Researcher: The target is polyneuridine-aldehyde esterase: MLDRTLATTPAITLMPSSLSANAGLALLSALSIFAASPATAAPVQGLPTIVLVHGAFADGSSWSGVIGALQHQGYRVTAVQNPLTSLADDVAATRRVLERQRGDVLLVGHSWGGAVVTESGNADNVKGIVYLSALVPDAGESVGTLLARLKAPMEGLQPDAHGLVWLDDAAAYQHVMAADVPLAKVRQLAAVQQPMTAAAFDDTVTQAAWHRKPTWYLITDHDNALRPDVRRAIAKQIGATSTSIASSHLSLVAQPAKVAEFIAHAARSIGTPSQ
The starting minibinder, of 94 residues, is: SLYDAYFALEDLEAVDEIIEALKESLKEELGDDFDYDLLERFAEDEERKKKLAEWLRDFLSGLIYFAPDDEEAYEYVEEKGEEFIEFLEEYGAQ

Modelled complex:
């Protein structure tokens, strides 16, 4: 009587004794052997501070998982809080953060943050740039002209009366930005979003740091905000060390540990061991 | 923490430790319903160990994401438990 007919009404969230639930518990139990203490890795010396730059429709909180993973490895990490009002304003805000750092910096830009770090990455203490599914103009280009050149113009953006673009609908936000993130979490992301000033997409980069600094590019394979082939073209044009991840546009939210690993790999590549 | 486990699995010696832990935890939870020779095939082959490490790191990545919500974390772990057995059978049987 109580067998398979209850499977159609999952009203109770008890831990069932099914084979799949028991195997999942076994996984957790086995993996707990690593929870007792952090590995006593040799102190990491000569590594850069990591500065994180969010894109449109986000704020610094989108980095929370990546920050946790990097701090656990002993990195100093700082995320900007950029206004998204113009390229110049975001570059100025990012430069103020860079000026506070006492050593080499690895600068990381997500999405629109790619344009910001391309300009601000010319700072002398920036020793490398990581791009996460990012928009990367050349000198004399804007994001708008970059995307037109790559035959991928932005779609369906309608500014409000103040020139601001919002992703207000959580399901639309999820589809575009975070298709692999549960809707409940997406509602939180949408609630804290910084809207994007539409006119900022027309602002031009004056000096593109990727001509003189080593670069890494993480390509998101399931990204509805920008086609993967467009990002592959960008990664190739700038000569970045690149790989892909099976993620939506918000890889830093969906797979923070993998994104942190990519960033840390870049950080180690530019780190200077003690001489 | 879950980050500790994620980064520990970059080292194949840590993978040897997890295989031994899995033998014990799977025995406790599944009893005779699992073919434990599959785990020995992973312990004996570096390419299988690399695949296991990749799978476990992907699992941990998702768990880190879902862990703040107990119900979502539970549903994720249950789903991945079935996938884990399928993974072991697919790559351990070859």
């Amino acid at each position: 009587m109580l067998d398979r007919t209850l499977a159609t009404t999952p009203a109770i969230t008890l831990m069932p004794s099914s084979l799949s639930a028991n195997a999942g518990l076994a996984l957790l139990s086995a993996l707990s052997i690593f929870a007792a203490s952090p590995a006593t890795a040799a102190p990491v010396q000569g590594l850069p501070t990591i500065v994180l730059v969010h894109g449109a429709f986000a704020d610094g909180s989108s980095w929370s998982g990546v920050i946790g993973a990097l701090q656990h490895q002993g990195y100093r990490v700082t995320a900007v809080q950029n206004p998204l009002t113009s390229l110049a304003d975001d570059v100025a805000a990012t430069r103020r953060v860079l000026e506070r750092q006492r050593g080499d910096v690895l600068l990381v830009g997500h999405s629109w943050g790619g344009a910001v770090v391309t300009e601000s990455g010319n700072a002398d203490n920036v020793k490398g740039i990581v791009y996460l599914s990012a928009l990367v103009p050349d000198a004399g280009e804007s994001v708008g002209t970059l995307l037109a050149r790559l035959k991928a113009p932005m779609e369906g953006l309608q500014p409000d009366a103040h020139g601001l673009v919002w992703l207000d609908d959580a399901a639309a936000y999820q589809h575009v930005m975070a298709a692999d993130v549960p809707l409940a979490k997406v509602r939180q992301l949408a609630a804290v979003q910084q809207p994007m000033t539409a006119a900022a997409f027309d602002d031009t980069v004056t000096q593109a740091a990727w001509h003189r600094k080593p670069t890494w590019y993480l390509i998101t394979d399931h990204d509805n905000a920008l086609r993967p082939d467009v990002r592959r073209a960008i990664a190739k044009q700038i000569g970045a060390t690149s790989t892909s991840i099976a993620s939506s546009h918000l890889s830093l939210v969906a797979q923070p540990a993998k994104v942190a690993e990519f960033i840390a790999h870049a950080a180690r590549s530019i780190g200077t061991p003690s001489q | 923490s879950l980050y500790d486990a994620y980064f520990a699995l970059e080292d194949l010696e840590a993978v040897d430790e997890i295989i031994e832990a899995l033998k014990e935890s799977l025995k406790e939870e599944l009893g005779d319903d699992f073919d434990y020779d599959l785990l020995e095939r992973f312990a004996e082959d570096e390419e299988r160990k690399k695949k296991l490490a990749e799978w476990l790191r992907d699992f941990l990545s998702g768990l880190i994401y879902f862990a703040p919500d107990d119900e979502e974390a539970y549903e994720y772990v249950e789903e991945k438990g079935e996938e884990f057995i399928e993974f072991l059978e697919e790559y351990g049987a070859q």
What is the site like?

Modeller: It is mostly helical, combining a largely nonpolar stretch, target L19 to A39, with patches around target H72, P182 and P256. All structures and binding changes here are computed predictions, not laboratory measurements.

Researcher: The first design mutates the binder with D4→L and Y65→T. What do the old residues touch?

Modeller: The starting binder has no reliable placement, so no contacts can be assigned. Computed binding is essentially unchanged, the placement stays uncertain, and neither mutation is kept.

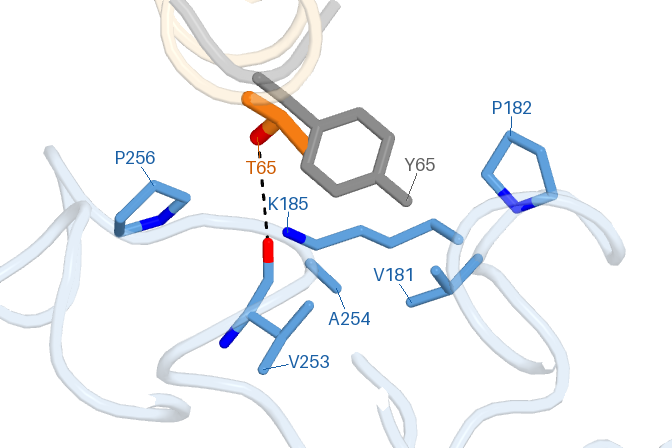
Y65→T near target V181, P182 and P256, with the old side chain gray, the new one orange and target residues blue. The close-ups each come from a single predicted structure, whose polar contacts are dashed; the discussion ignores those that don't recur across predictions.

Researcher: What about S61→E, in the binder's fourth helix?

Modeller: S61 has no assignable partners either. The predicted effect is neutral, with still no trustworthy pose to interpret, so the starting sequence remains the working design.

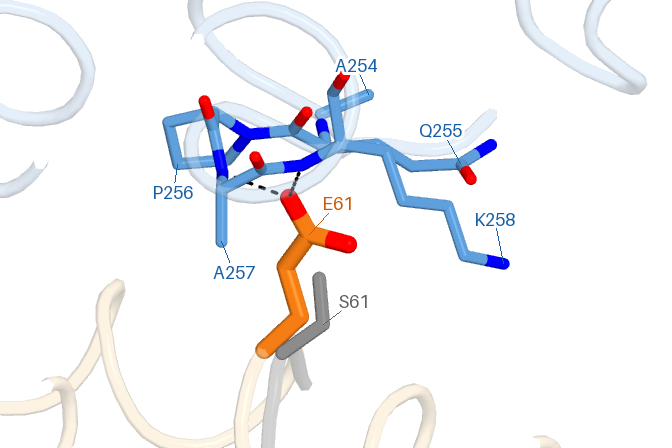
S61→E near target Q255, P256 and A257.

Researcher: And E29→G, in the second helix?

Modeller: E29's contacts are likewise unknown. Computed binding goes up, and this becomes the working design. A pose emerges in which the backbone of binder G29 hydrogen-bonds to target N22. Any residue has a backbone, so that bond does not explain why glycine helps here.

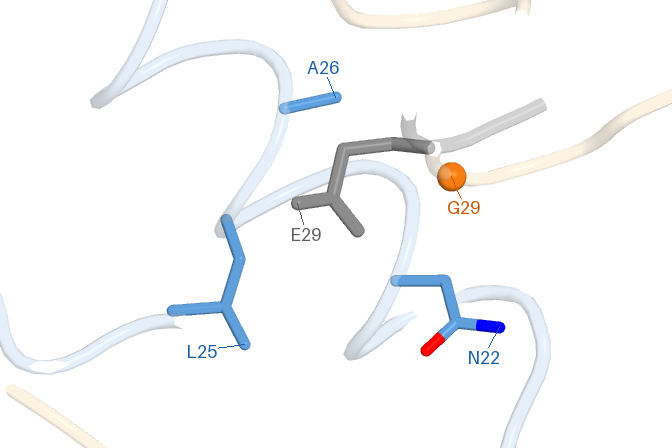
E29→G near target N22, L25 and A26.

Researcher: Next come I18→V, Y65→M and F66→Y.

Modeller: Binder I18, in the second helix, rests against target A30, L31, I33 and F34. In the fourth, Y65 touches target G65 and P256, hydrogen-bonding to that glycine's backbone, while F66 meets target P182 and A254. The combination is expected to help, and all are kept.

V18 retains target L31 and F34, Y66 retains target P182, and M65 lies against target V181, P182 and A254. Binder Y3 now bonds to the backbone of target G65. Flexible methionine may suit that nonpolar patch, though no mutation can be credited alone.

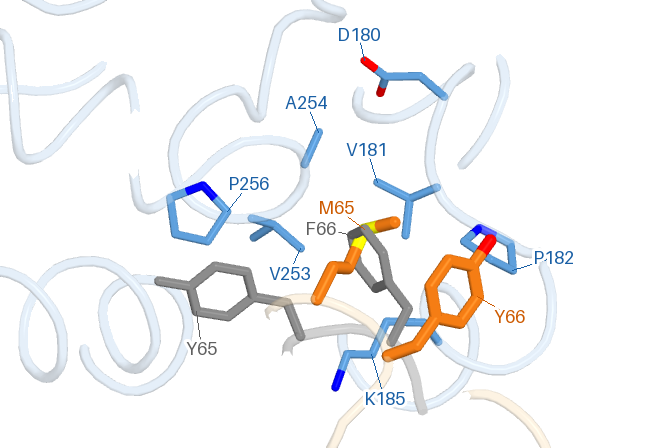
Y65→M and F66→Y near target V181, P182 and A254.

Researcher: What happens with E10→K and S61→E together?

Modeller: Binder E10, in the first helix, sits near the like-charged target E261, and S61 only grazes target A254 and Q255. The predicted effect is positive, and both carry forward.

K10 forms a salt bridge with target E261, although it is near the positive target R268. E61 lies along target Q255, P256 and A257, hydrogen-bonding to the alanine's backbone. Turning repulsion into attraction plausibly contributes. S61→E made no difference earlier, but that binder had no settled pose.

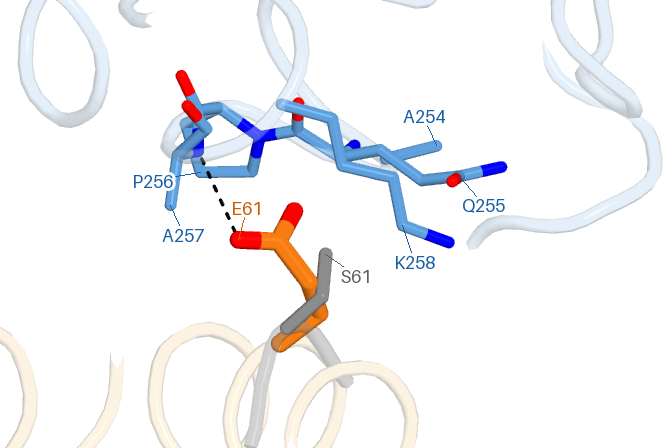
S61→E beside target Q255, P256 and A257.

Researcher: How about F7→I, D58→P and V77→I?

Modeller: Binder F7 contacts target A69, Q73 and E261, D58 makes a salt bridge with target K258, and V77, in the fifth helix, touches target G24 and L28. Computed binding goes down sharply, so the set is discarded. No dependable pose remains. Proline removes the charge and may disrupt the fourth helix, but the other mutations could share responsibility.

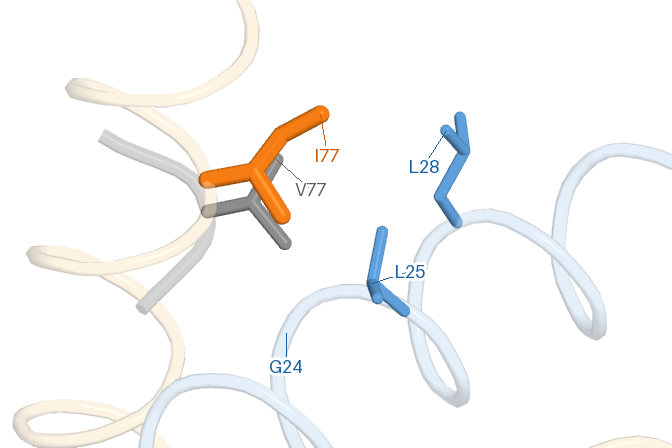
V77→I near target G24, L25 and L28.

Researcher: Then E72→L and K80→M, both in the fifth helix?

Modeller: Binder E72 just brushes target A184, and K80 has no consistent partner. This pair is expected to help and joins the working design. L72 settles against target A184, and binder I64 gains contact with target P256, while M80 has no lasting target contact. Leucine probably suits alanine's methyl group better than a carboxylate does, though the pair is never separated.

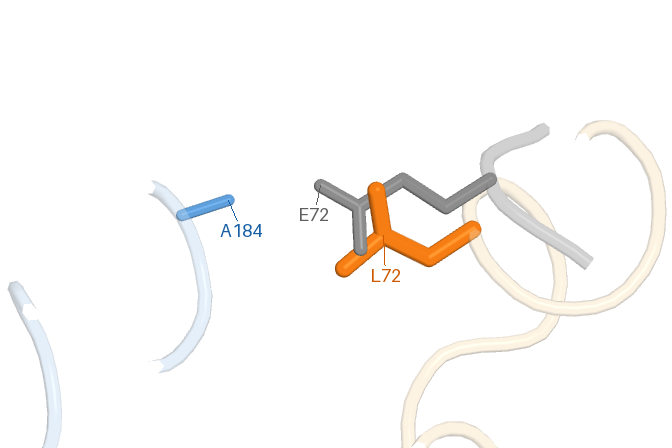
E72→L beside target A184.

Researcher: What does D4→A do on its own?

Modeller: Binder D4, in the first helix, touches and hydrogen-bonds to target H72. Computed binding rises, and alanine stays. A4 only skims target F34 and H72, but binder F7 now reaches that histidine. The smaller side chain may make room for the ring, and alanine also favors helices.

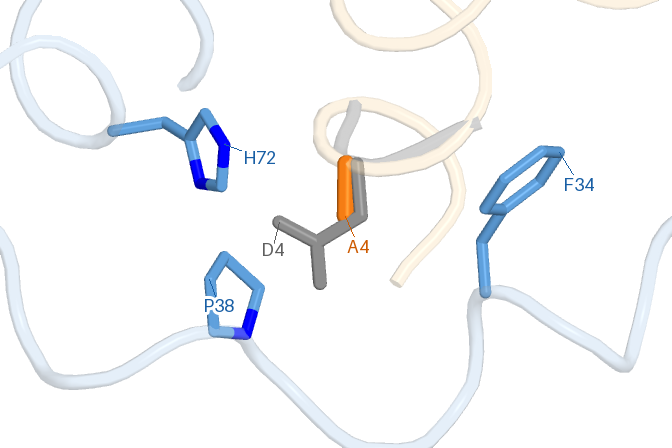
D4→A near target F34, P38 and H72.

Researcher: And F7→L with E61→S?

Modeller: Binder F7 spans target A69, H72, Q73 and E261. E61 lies against target Q255 to A257 and hydrogen-bonds to the backbone of target A257 and K258. The predicted effect is strongly negative, and neither is kept.

L7 holds only target Q73, and S61 scarcely reaches target A254 and Q255. Binder E78 and E82 also lose their backbone bonds to target S20. Both replacements seem too short to do their predecessors' jobs.

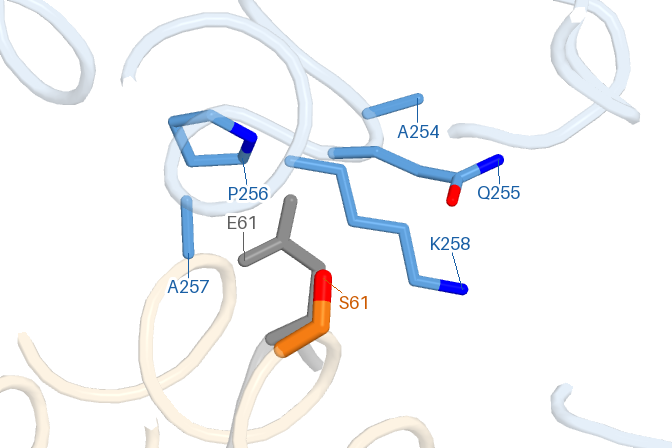
E61→S near target Q255, A257 and K258.

Researcher: What about F59→S and I64→T, in the fourth helix?

Modeller: Binder F59 nestles against target L27, L28 and L31, and I64 against target P256. These mutations are expected to hurt badly and are dropped. S59 has no stable contact, T64 hardly meets the proline, and the bonds to target S20 go again, despite new contacts elsewhere. Small polar side chains probably cover these greasy surfaces poorly.

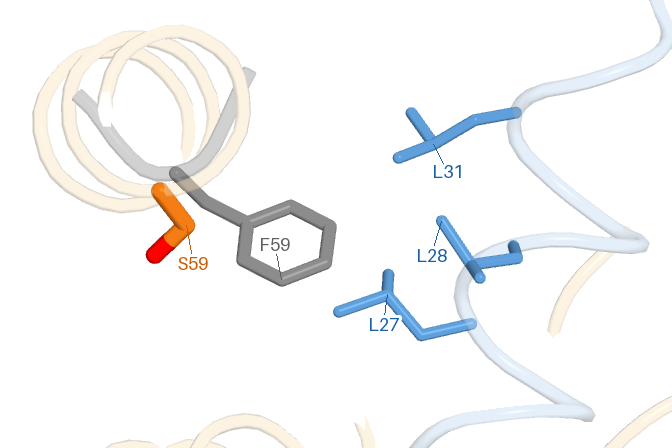
F59→S near target L27, L28 and L31.

Researcher: And F7→I alone?

Modeller: Binder F7 still covers target A69, H72, Q73 and E261. Computed binding goes down, so phenylalanine stays. Like leucine, isoleucine retains only target Q73, and binder E78 and E82 lose their bonds to target S20. Being nonpolar is apparently not enough here: the ring's breadth seems to matter.

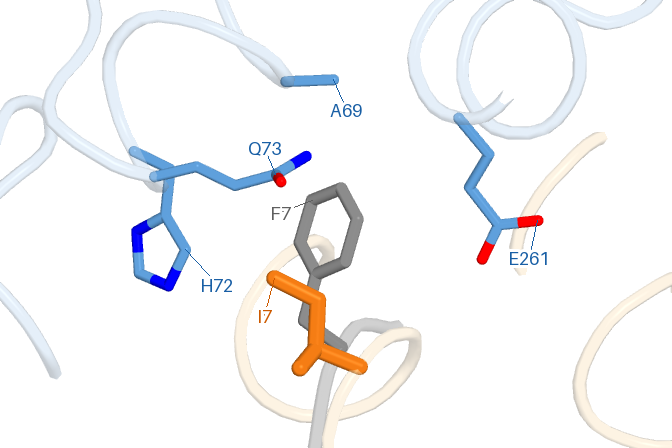
F7→I near target A69, H72, Q73 and E261.

Researcher: How do L30→W and I64→H fare?

Modeller: Binder L30, in the second helix, touches target L19, N22 and A23, while I64 rests on target P256. Computed binding falls steeply, leaving the working design as it is.

W30 keeps target L19 and N22 but loses A23, and H64 makes only glancing contact with target G65 and P256. Binder S25 switches its hydrogen bond from target A26 to target S29, and the bonds to target S20 vanish. The rings may fit poorly, though their separate effects are unknown.

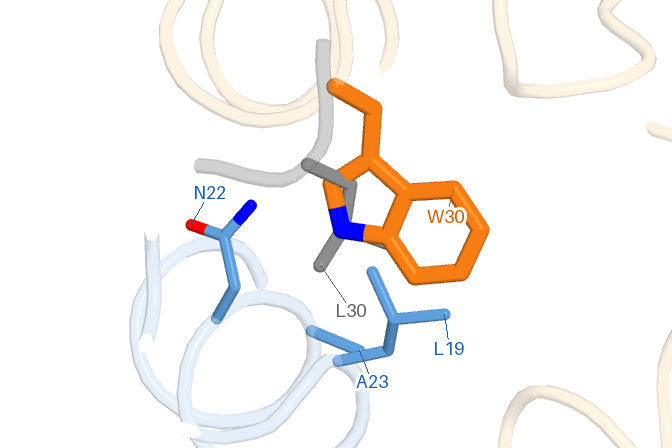
L30→W near target L19, N22 and A23.

Researcher: What of L30→K, W55→I and I64→T?

Modeller: Binder L30 and I64 have those same partners, and W55, in the fourth helix, leans on target L27. The predicted effect is heavily negative, and none is retained. K30 only brushes target N22, I55 has no persistent partner, and T64 grazes target P256. Binder V18 loses target L31, and S25 loses target A26. Lost nonpolar packing is a likely cause, even though some contacts form elsewhere.

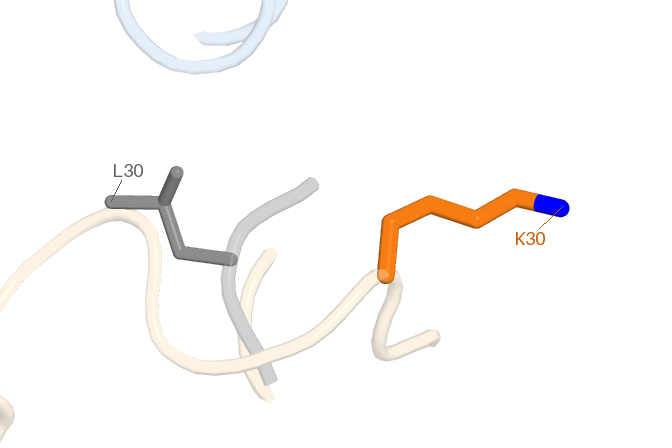
L30→K, with the old binder laid onto the new pose and no target residue close enough to draw.

Researcher: And G29→E, A53→G and V77→A?

Modeller: Binder G29 bonds through its backbone to target N22, A53 has no regular partner, and V77 touches target G24 and L28. Computed binding goes up, and all are kept.

E29 preserves the backbone bond and adds packing against target N22, L25 and A26. G53 remains without a partner, and A77 retains target L28. Binder S1 gains target F34 and A39, and L63 gains target L28, while L30 loses target A23. Glycine is evidently unnecessary at binder position 29. With the pose established, a longer side chain may add useful contact, though its share is not isolated.

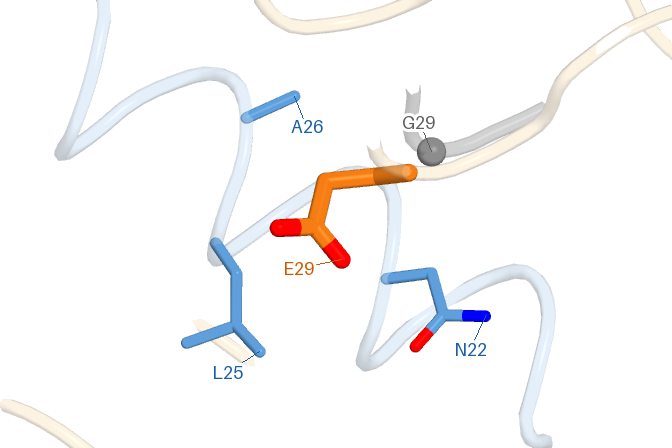
G29→E beside target N22, L25 and A26.

Researcher: Which design comes out best overall?

Modeller: This last one, with a confident modelled interface and computed binding far above the start: SLYAAYFALKDLEAVDEVIEALKESLKEELGDDFDYDLLERFAEDEERKKKLGEWLRDFLEGLIMYAPDDELAYEYAEEMGEEFIEFLEEYGAQ

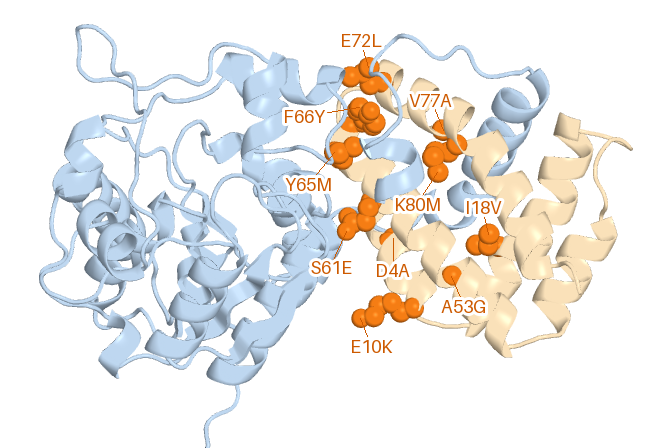
The final complex, with the target pale blue, the binder pale orange and side chains that differ from the start as orange spheres.

Researcher: So what does this target want from a binder?

Modeller: The predictions favor an aromatic ring at binder position 7, across target A69, H72 and Q73, with a small residue at 4. These have support from single mutations.

Evidence from combined mutations favors nonpolar coverage: binder F59 and W55 on the target's leucines around L27, L30 on target L19, I64 on target P256, M65 on target V181 and P182, and L72 on target A184. It also favors binder K10 opposite target E261, D58 opposite target K258, and E61 reaching the backbone of target A257 and K258.

The predictions argue against leucine or isoleucine at binder position 7. Less certainly, they disfavor like charges facing each other, proline at 58, serine at 59 or 61, lysine or tryptophan at 30, isoleucine at 55, and polar residues at 64.